# Changing a nanobody's side chains against a DUF3277 family protein

The target was a DUF3277 family protein: MGKIKTYNPKEVTVAFGNHIVTGYADDSFITIDPNGDGVTKKVGCDGEIVRSISPDDTYIVKITVLQTSDTNSFLQERFAEDRQTGNGMFPILIKDLKGGMVFSTDAAWPIKPASRGFGKESTNREWELHTGSGNLTE

The starting binder was a 117-residue nanobody: QVQLQESGGGLVQAGGSLRLSCAASGSVDSLYSMGWYRQAPGKQRELVAVIARRYLRYADSVKGRFTISRDNAKNTVYLQMDSLRPEDTAVYYCNAIDRSNLDLRYWGQGTQVTVSS

In silico complex, binder last:
């Protein structure tokens, strides 16, 4: 069982598909949790998208960004596409500042719309992404 | 080192179609994604479409009209542009992102698309 990994956003570059994650909330962290719950296989006709996941190979990725971050628009569009067609998955690549691989997966998706803080002045948006098989550098 | 060569631009009447091609050569195994951007005179360059394996994304302004596809054997990406409108007039640039360095982006020289009313 792997340990939850925590990263300072200034120490890594995170790509969701072709989108580079920006606009992190102040003092936030990127977390990668190994051994997330398993993922049921999702099967379609022609152009099949399969989420066949072993619990030992899956991850939960969490990020917190400001409400003004373009990452919110990307993830919201992916969430909507996935609900409509089942084809909203995207790859994740995370690299350290020297170009070393920190984490990769070919398939990730938001499980719900971003969580908001309480009160009318909350500017943070927290996204929880589940993944299929991935590689986390120990 | 990757080189990108666009082709297929030209003049077309509104409602018409064009197919753009972008052939990649060189160290193409390092590519993570390929896509198309466009820049109209006096405007900023904007994303049109991107493809990475099964991941596809389109700008809202072109959804349902444009289709991106990729031929991995030829390392070529295509943009099928249907139902063209005058506002689609722009220089279209092919773009690729390197897998080893996500800040490294390759650009083609661009191909002009002009849609007359």
């Amino acid at each position: 069982m792997g340990k939850i990994k925590t990263y300072n956003p200034k120490e890594v570059t995170v790509a969701f598909g072709n989108h580079i994650v920006t606009g992190y909330a102040d003092d936030s962290f990127i977390t990668i949790d190994p051994n997330g719950d398993g993922v049921t296989k999702k099967v379609g006709c022609d152009g099949e998208i399969v989420r066949s996941i072993s619990p030992d190979d899956t991850y939960i990725v969490k990020i917190t960004v400001l409400q003004t971050s373009d990452t919110n628009s990307f993830l919201q569009e992916r969430f909507a596409e996935d609900r409509q067609t089942g084809n909203g998955m995207f790859p994740i690549l995370i690299k350290d500042l020297k170009g070393g691989m920190v984490f990769s997966t070919d398939a990730a998706w938001p499980i719900k719309p971003a969580s908001r803080g309480f009160g009318k002045e909350s500017t943070n948006r927290e996204w929880e992404l589940h993944t299929g098989s991935g590689n986390l550098t120990e | 080192q990757v080189q990108l060569q666009e082709s297929g631009g030209g003049l077309v009447q509104a409602g018409g179609s064009l197919r753009l091609s972008c052939a990649a050569s060189g160290s193409v195994d390092s590519l993570y994604s390929m896509g198309w951007y466009r820049q109209a005179p006096g405007k900023q360059r904007e994303l049109v479409a991107v493809i990475a394996r099964r991941y596809l994304r389109y700008a809202d302004s072109v959804k349902g009209r444009f289709t991106i596809s990729r031929d991995n054997a030829k390392n070529t990406v295509y943009l099928q542009m249907d139902s063209l409108r005058p506002e689609d007039t722009a220089v279209y640039y092919c773009n690729a992102i390197d897998r080893s360095n996500l800040d490294l982006r390759y650009w083609g020289q661009g191909t002009q698309v002009t849609v007359s009313s």

The site centred on the target's G17–I20 and M89–P91 loops, flanked by strand residues T13, A15, L93 and K95 and helix residues F74, E77 and R78. At the start, the binder's Y32 in CDR1 and Y55 in CDR2 both lay against target G17 and P91, while CDR3 reached target N18, L93 and K95. Binder R53 and K63 formed salt bridges with target D106 and E77, respectively. Numbering is sequential along each chain and follows no antibody scheme.

All structures and binding effects were computed rather than measured, with a model scoring each interface. At each step, a script made changes to the incumbent, the best design so far.

1. R99L, in CDR3, was predicted to be neutral and was not kept. Binder R99 had hydrogen-bonded to target K95 through its backbone, which may explain why the side chain was replaceable. The variant could not be placed reliably on the target, so its contacts were unknown.

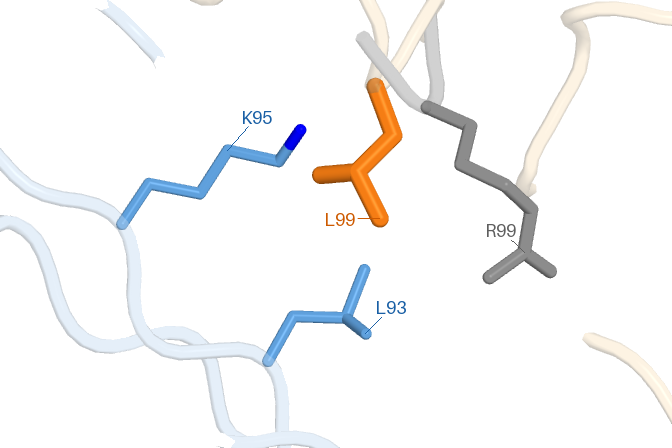
R99L overlaid on the earlier pose near target L93 and K95, with the old side chain gray, the new one orange and target residues blue. These views use one predicted model apiece and draw its polar contacts as dashes; the text follows the consensus of the predictions, so the two can differ.

2. S100T left predicted affinity about where it was, and the incumbent stayed. This CDR3 serine only grazed target K95 and G99, and threonine did the same, its extra methyl group apparently finding little to do.

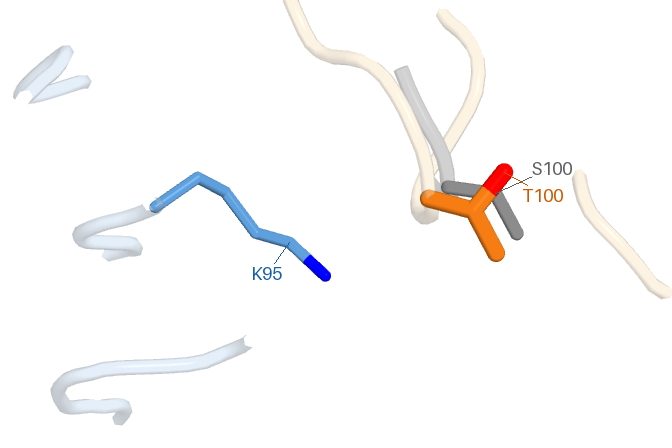
S100T beside target K95.

3. A52T/R99L/S100T was predicted to bind more tightly and became the incumbent. In CDR2, A52 had made no consistent contact, whereas the larger threonine reached target G17. Binder L99 kept the backbone hydrogen bond to target K95 and also rested against it. Meanwhile, binder Y32 lost target P91, and binder Y55 lost target N18 and R78. Since the CDR3 changes were each neutral alone, A52T was the likeliest contributor, though the benefit may have needed the combination.

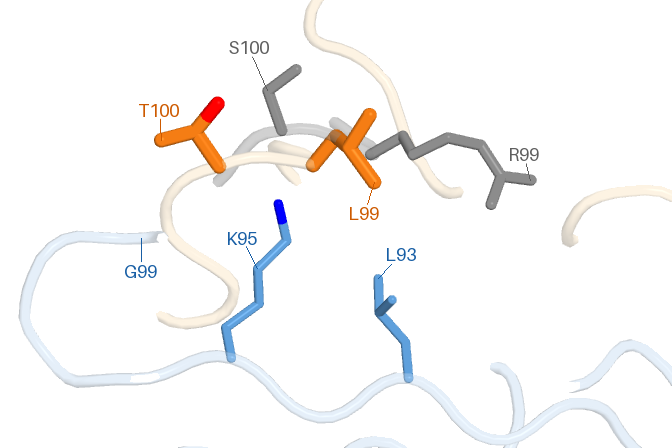
R99L and S100T with target L93, K95 and G99.

4. V50W/L99M/T100I was predicted to be strongly deleterious and was discarded. Binder V50, in CDR2, had sat against target N18, and the variant had no dependable pose. Tryptophan might have crowded that loop, but its effect could not be separated from those of the CDR3 changes.

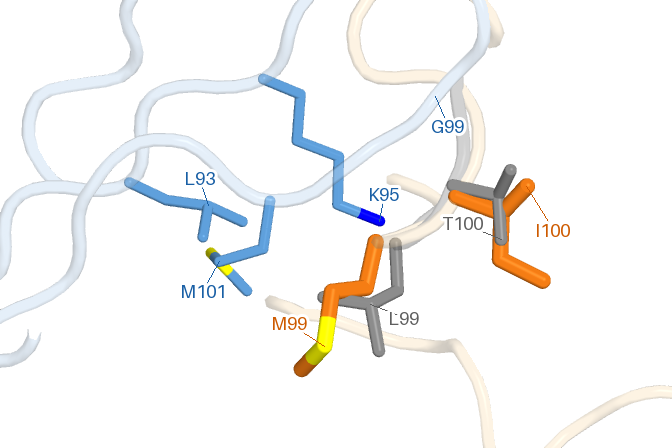
L99M and T100I with target L93, K95, G99 and M101.

5. With L102V, predicted affinity fell sharply, so leucine stayed. From CDR3 it had spanned target T13, L93 and K95. Valine is also hydrophobic but is shorter and branches closer to the backbone, so it plausibly fell short of this strand surface, although the modelled complex was too uncertain to show it.

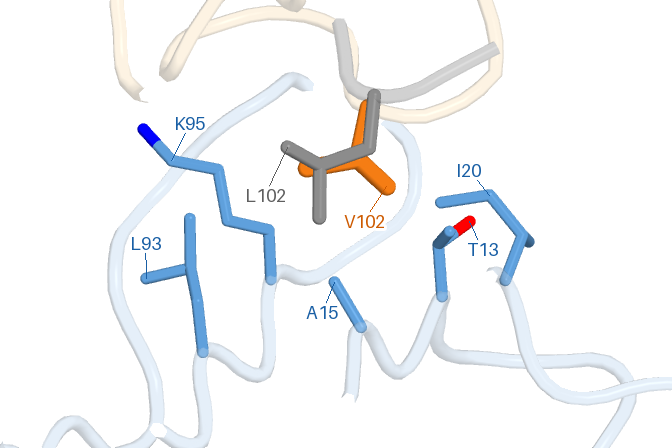
L102V among target T13, A15, I20, L93 and K95.

6. Y32F/L99A/D103F was far inferior by the score and was dropped. Binder Y32 had hydrogen-bonded to the backbone of target G17 while leaning on G17 and L93, and phenylalanine lacks the hydroxyl for such a bond. The other changes shortened a side chain at target K95 and put a ring near target T13 and I20. With no trustworthy pose, any of them could have been responsible.

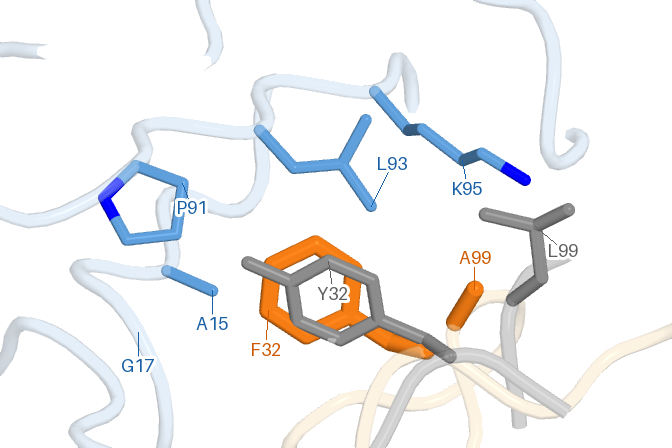
Y32F and L99A with target A15, G17, P91, L93 and K95.

7. Y32R was predicted to bind much more weakly, leaving the incumbent in place. The model found no convincing arrangement for it. Arginine can donate hydrogen bonds, but a flexible, charged chain was probably a poor substitute for an aromatic ring against target G17 and L93.

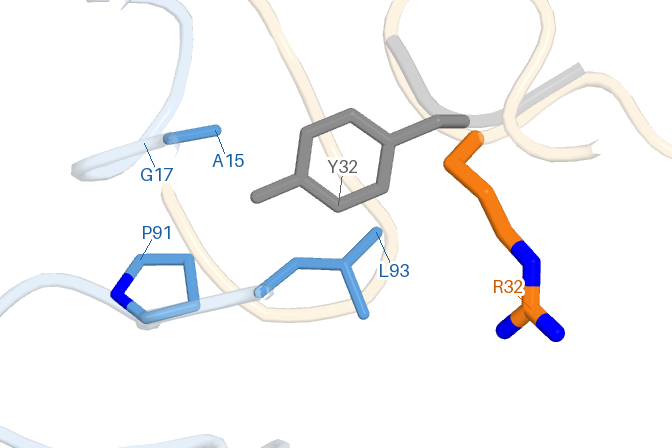
Y32R overlaid on the earlier pose, with target A15, G17, P91 and L93.

8. Y32Q/Y55D/R57N was predicted to bind far worse and was rejected. It removed the binder's aromatic rings from target G17, F90, P91 and L93, and shortened the CDR2 arginine that had lain on target F74. The new contacts were unresolved, but giving up so much packing surface was a likely cause.

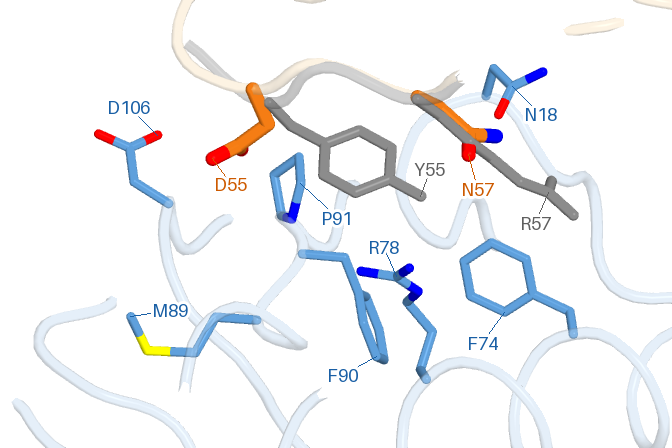
Y55D and R57N overlaid on the earlier pose, with target N18, F74, R78, M89, F90, P91 and D106.

9. V50H was predicted to be beneficial and was carried forward. Like valine, histidine sat against target N18, and the gains appeared elsewhere: binder Y32 reached target A15, binder R57 hydrogen-bonded to target N18, and framework K63 paired with target E77. A modest polar ring may have suited the asparagine and helped its neighbours settle.

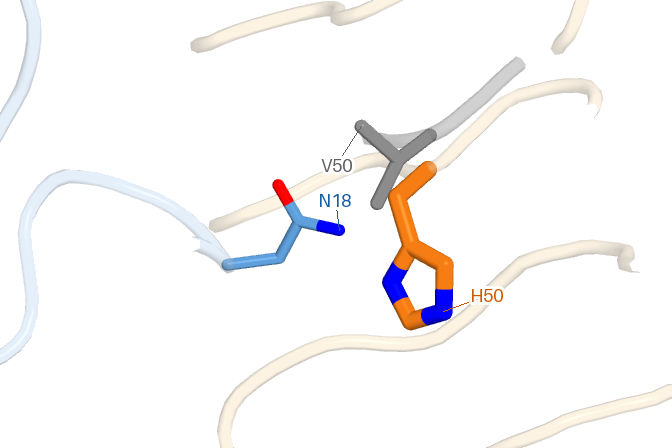
V50H beside target N18.

10. Y55H/L99F lowered predicted affinity steeply and was not kept. Binder H55 held on to target F90 and P91, added M89 and hydrogen-bonded to the D106 backbone, but lost tyrosine's contact with G17. Binder F99 settled on target L93, while binder Y32 lost target A15. A looser hold around G17 may have mattered, though these contacts did not readily explain so large a drop.

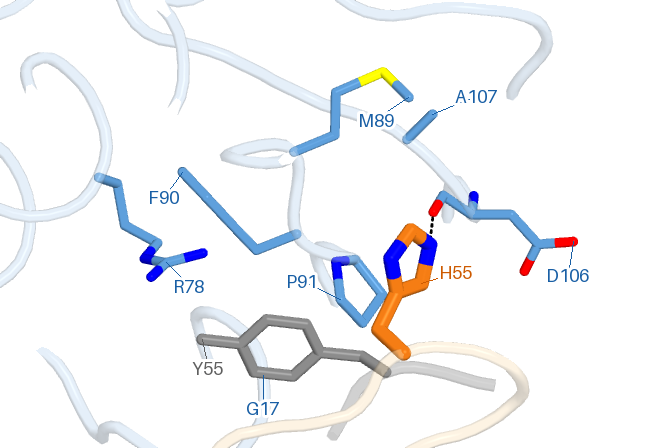
Y55H with target G17, R78, M89, F90, P91, D106 and A107.

11. L102M/D103W was predicted to be highly deleterious, and the incumbent stood. The leucine on target T13, L93 and K95 became a more flexible methionine, and an aspartate that only brushed target I20 became a bulky tryptophan. Either could have spoiled the fit of CDR3, and no reliable structure emerged to tell them apart.

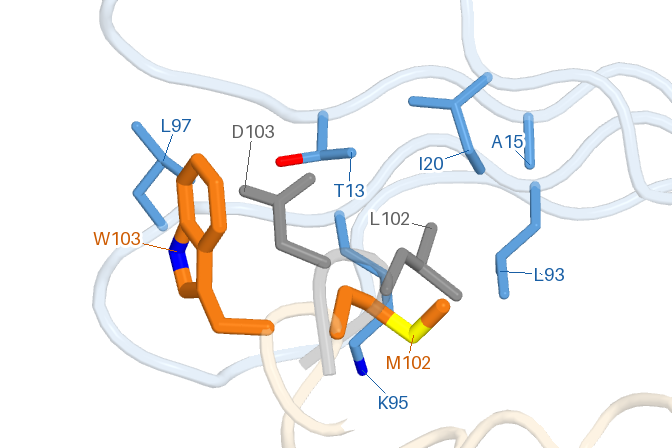
L102M and D103W overlaid on the earlier pose, with target T13, A15, I20, L93, K95 and L97.

12. For Y32R/S33A, predicted binding was much weaker, and the pair was set aside. Binder S33 had hardly met target N18, whereas Y32 had covered target A15 and L93 and bonded to the G17 backbone. The variant's placement was uncertain, but step 7 suggested that the arginine was enough to account for the loss.

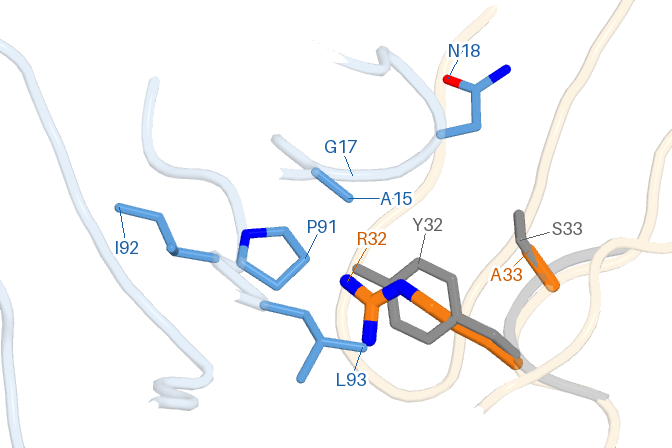
Y32R and S33A overlaid on the earlier pose, with target A15, G17, N18, P91, I92 and L93.

13. T52S/Y55E scored as greatly inferior and went no further. Both original residues had touched target G17, and the tyrosine had also covered target F90 and P91. No clear pose was found. A carboxylate on that nonpolar patch would probably be costly, and losing threonine's methyl group may have added to the cost.

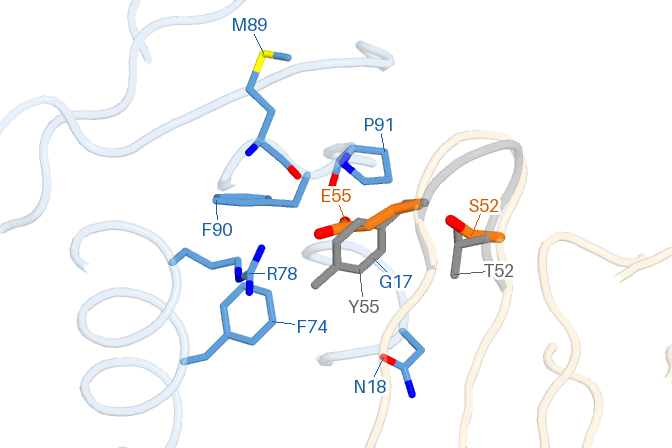
T52S and Y55E overlaid on the earlier pose, with target G17, N18, F74, R78, M89, F90 and P91.

14. Y55W was predicted to bind far more tightly and became the incumbent. Tryptophan retained target G17, F90 and P91, extended to F74 and R78 on the helix, and hydrogen-bonded to the backbone of M89. Its larger ring system and NH donor seemed well suited to bridging the loops and the helix. The gain came even though framework D60 now lay near target E77, another negative charge.

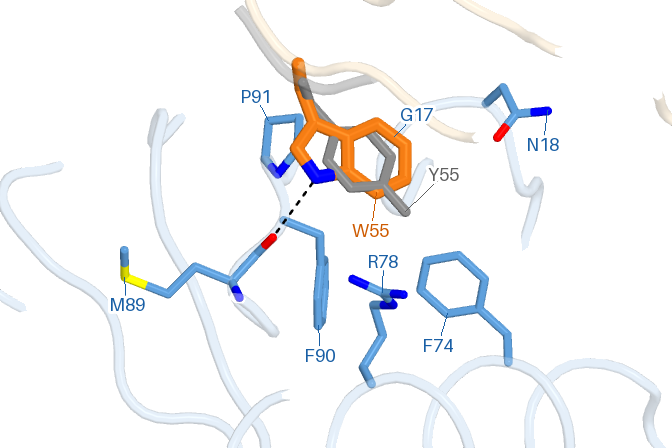
Y55W with target G17, N18, F74, R78, M89, F90 and P91.

15. R53Y/I97V was predicted to bind worse and was not adopted. In CDR2, tyrosine gave up arginine's salt bridge to target D106 and found no lasting partner. In CDR3, valine only skimmed target N18, where isoleucine had sat firmly. Binder S33 gained contact with N18, and binder R57 and K63 formed salt bridges to target E77 and E81, respectively, but these apparently did not compensate.

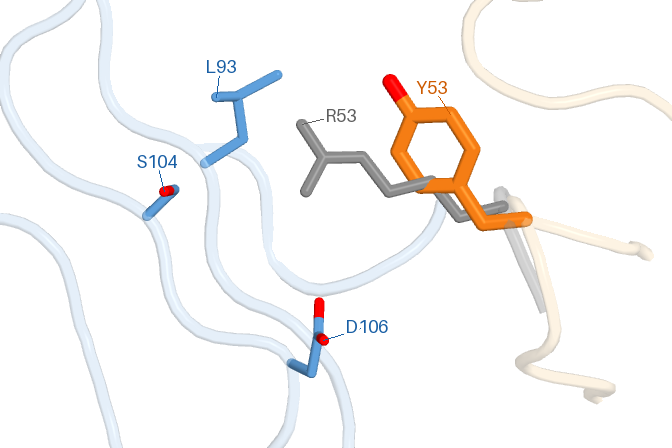
R53Y with target L93, S104 and D106.

16. With Y32W/D103S, predicted affinity rose, and both changes were kept. Binder W32 preserved the hydrogen bond to the target's G17 backbone and the contacts with A15 and L93, while its packing shifted from G17 to P91. Binder T52 also reached target P91, and binder L102 reached target A15. Because S103 stayed at the margin, the tryptophan looked the likelier cause, but neither change was tested alone.

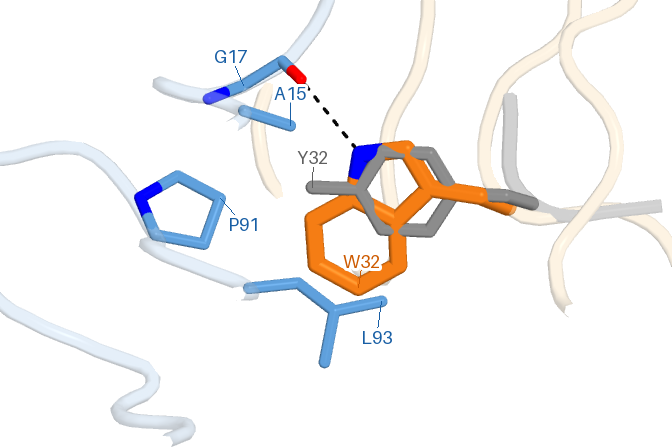
Y32W with target A15, G17, P91 and L93.

17. T52D was predicted to be severely deleterious, so threonine remained. Aspartate kept target G17 and P91 and added packing and a backbone hydrogen bond at N18, and binder W32, S33 and R53 gained contacts too. However, binder W55 lost target G17, F74 and R78. Disturbing that tryptophan, perhaps while partly burying a charge, seemed to outweigh all the additions.

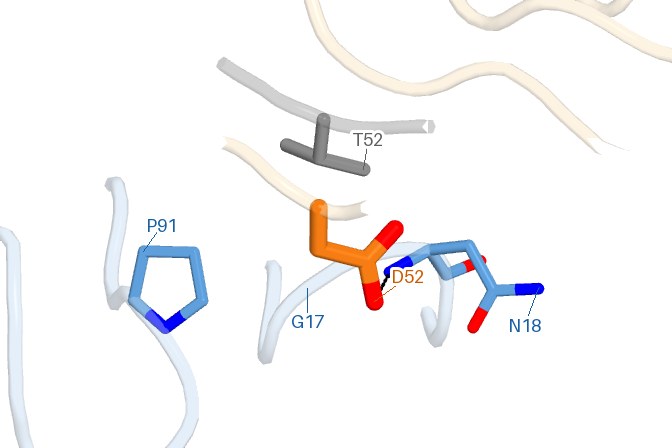
T52D with target G17, N18 and P91.

18. S103T made no real difference to predicted binding, and the incumbent was retained. Serine and threonine each made only glancing contact with target T13, consistent with a position at the edge of the interface.

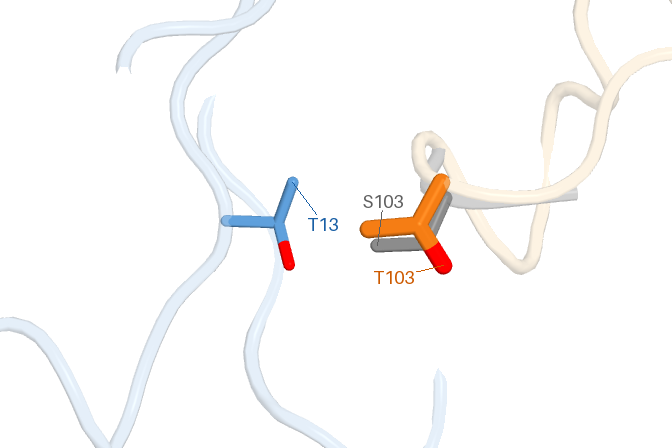
S103T beside target T13.

The best design overall came from step 16 and carried Y32W/V50H/A52T/Y55W/R99L/S100T/D103S. It was predicted to bind far better than the starting nanobody, and its interface was modelled with confidence.

Its sequence was: QVQLQESGGGLVQAGGSLRLSCAASGSVDSLWSMGWYRQAPGKQRELVAHITRRWLRYADSVKGRFTISRDNAKNTVYLQMDSLRPEDTAVYYCNAIDLTNLSLRYWGQGTQVTVSS

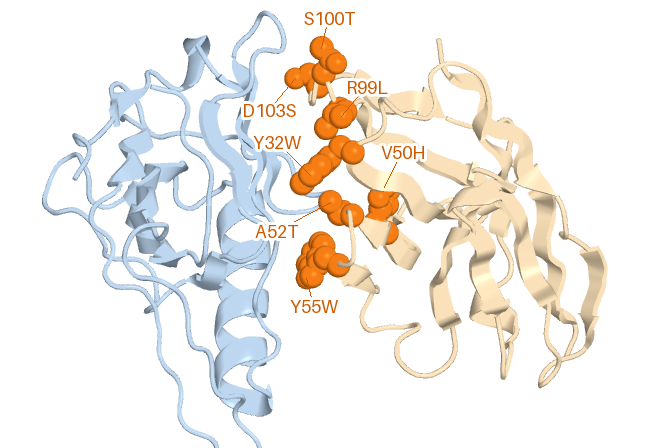
The final complex, with the target pale blue, the binder pale orange and the side chains that differ from the start as orange spheres.

For this target, the predictions favored large aromatic side chains that can also donate a hydrogen bond at binder positions 32 and 55. W55 gave the clearest gain, joining the target's G17, F90 and P91 to its helix and bonding to the M89 backbone. W32 covered target A15, P91 and L93 and bonded to the G17 backbone.

Around those rings, the favored binder had a small, uncharged threonine at 52 against target G17 and P91, histidine at 50 against target N18, and leucine at 102 across the target's strands. It also retained R57 at target N18 and F74, along with R53 and I97, whose joint replacement lowered predicted affinity. Position 99, which bonded through its backbone, accepted arginine or leucine, and peripheral positions 100 and 103 took serine or threonine.

The predictions argued against shortening binder L102 to valine, and against every variant that put a charge at 32, 52 or 55, although the acidic residues at 55 were tried only alongside other changes. They favored keeping those central positions uncharged and closely packed, with W55 still seated against the target's helix.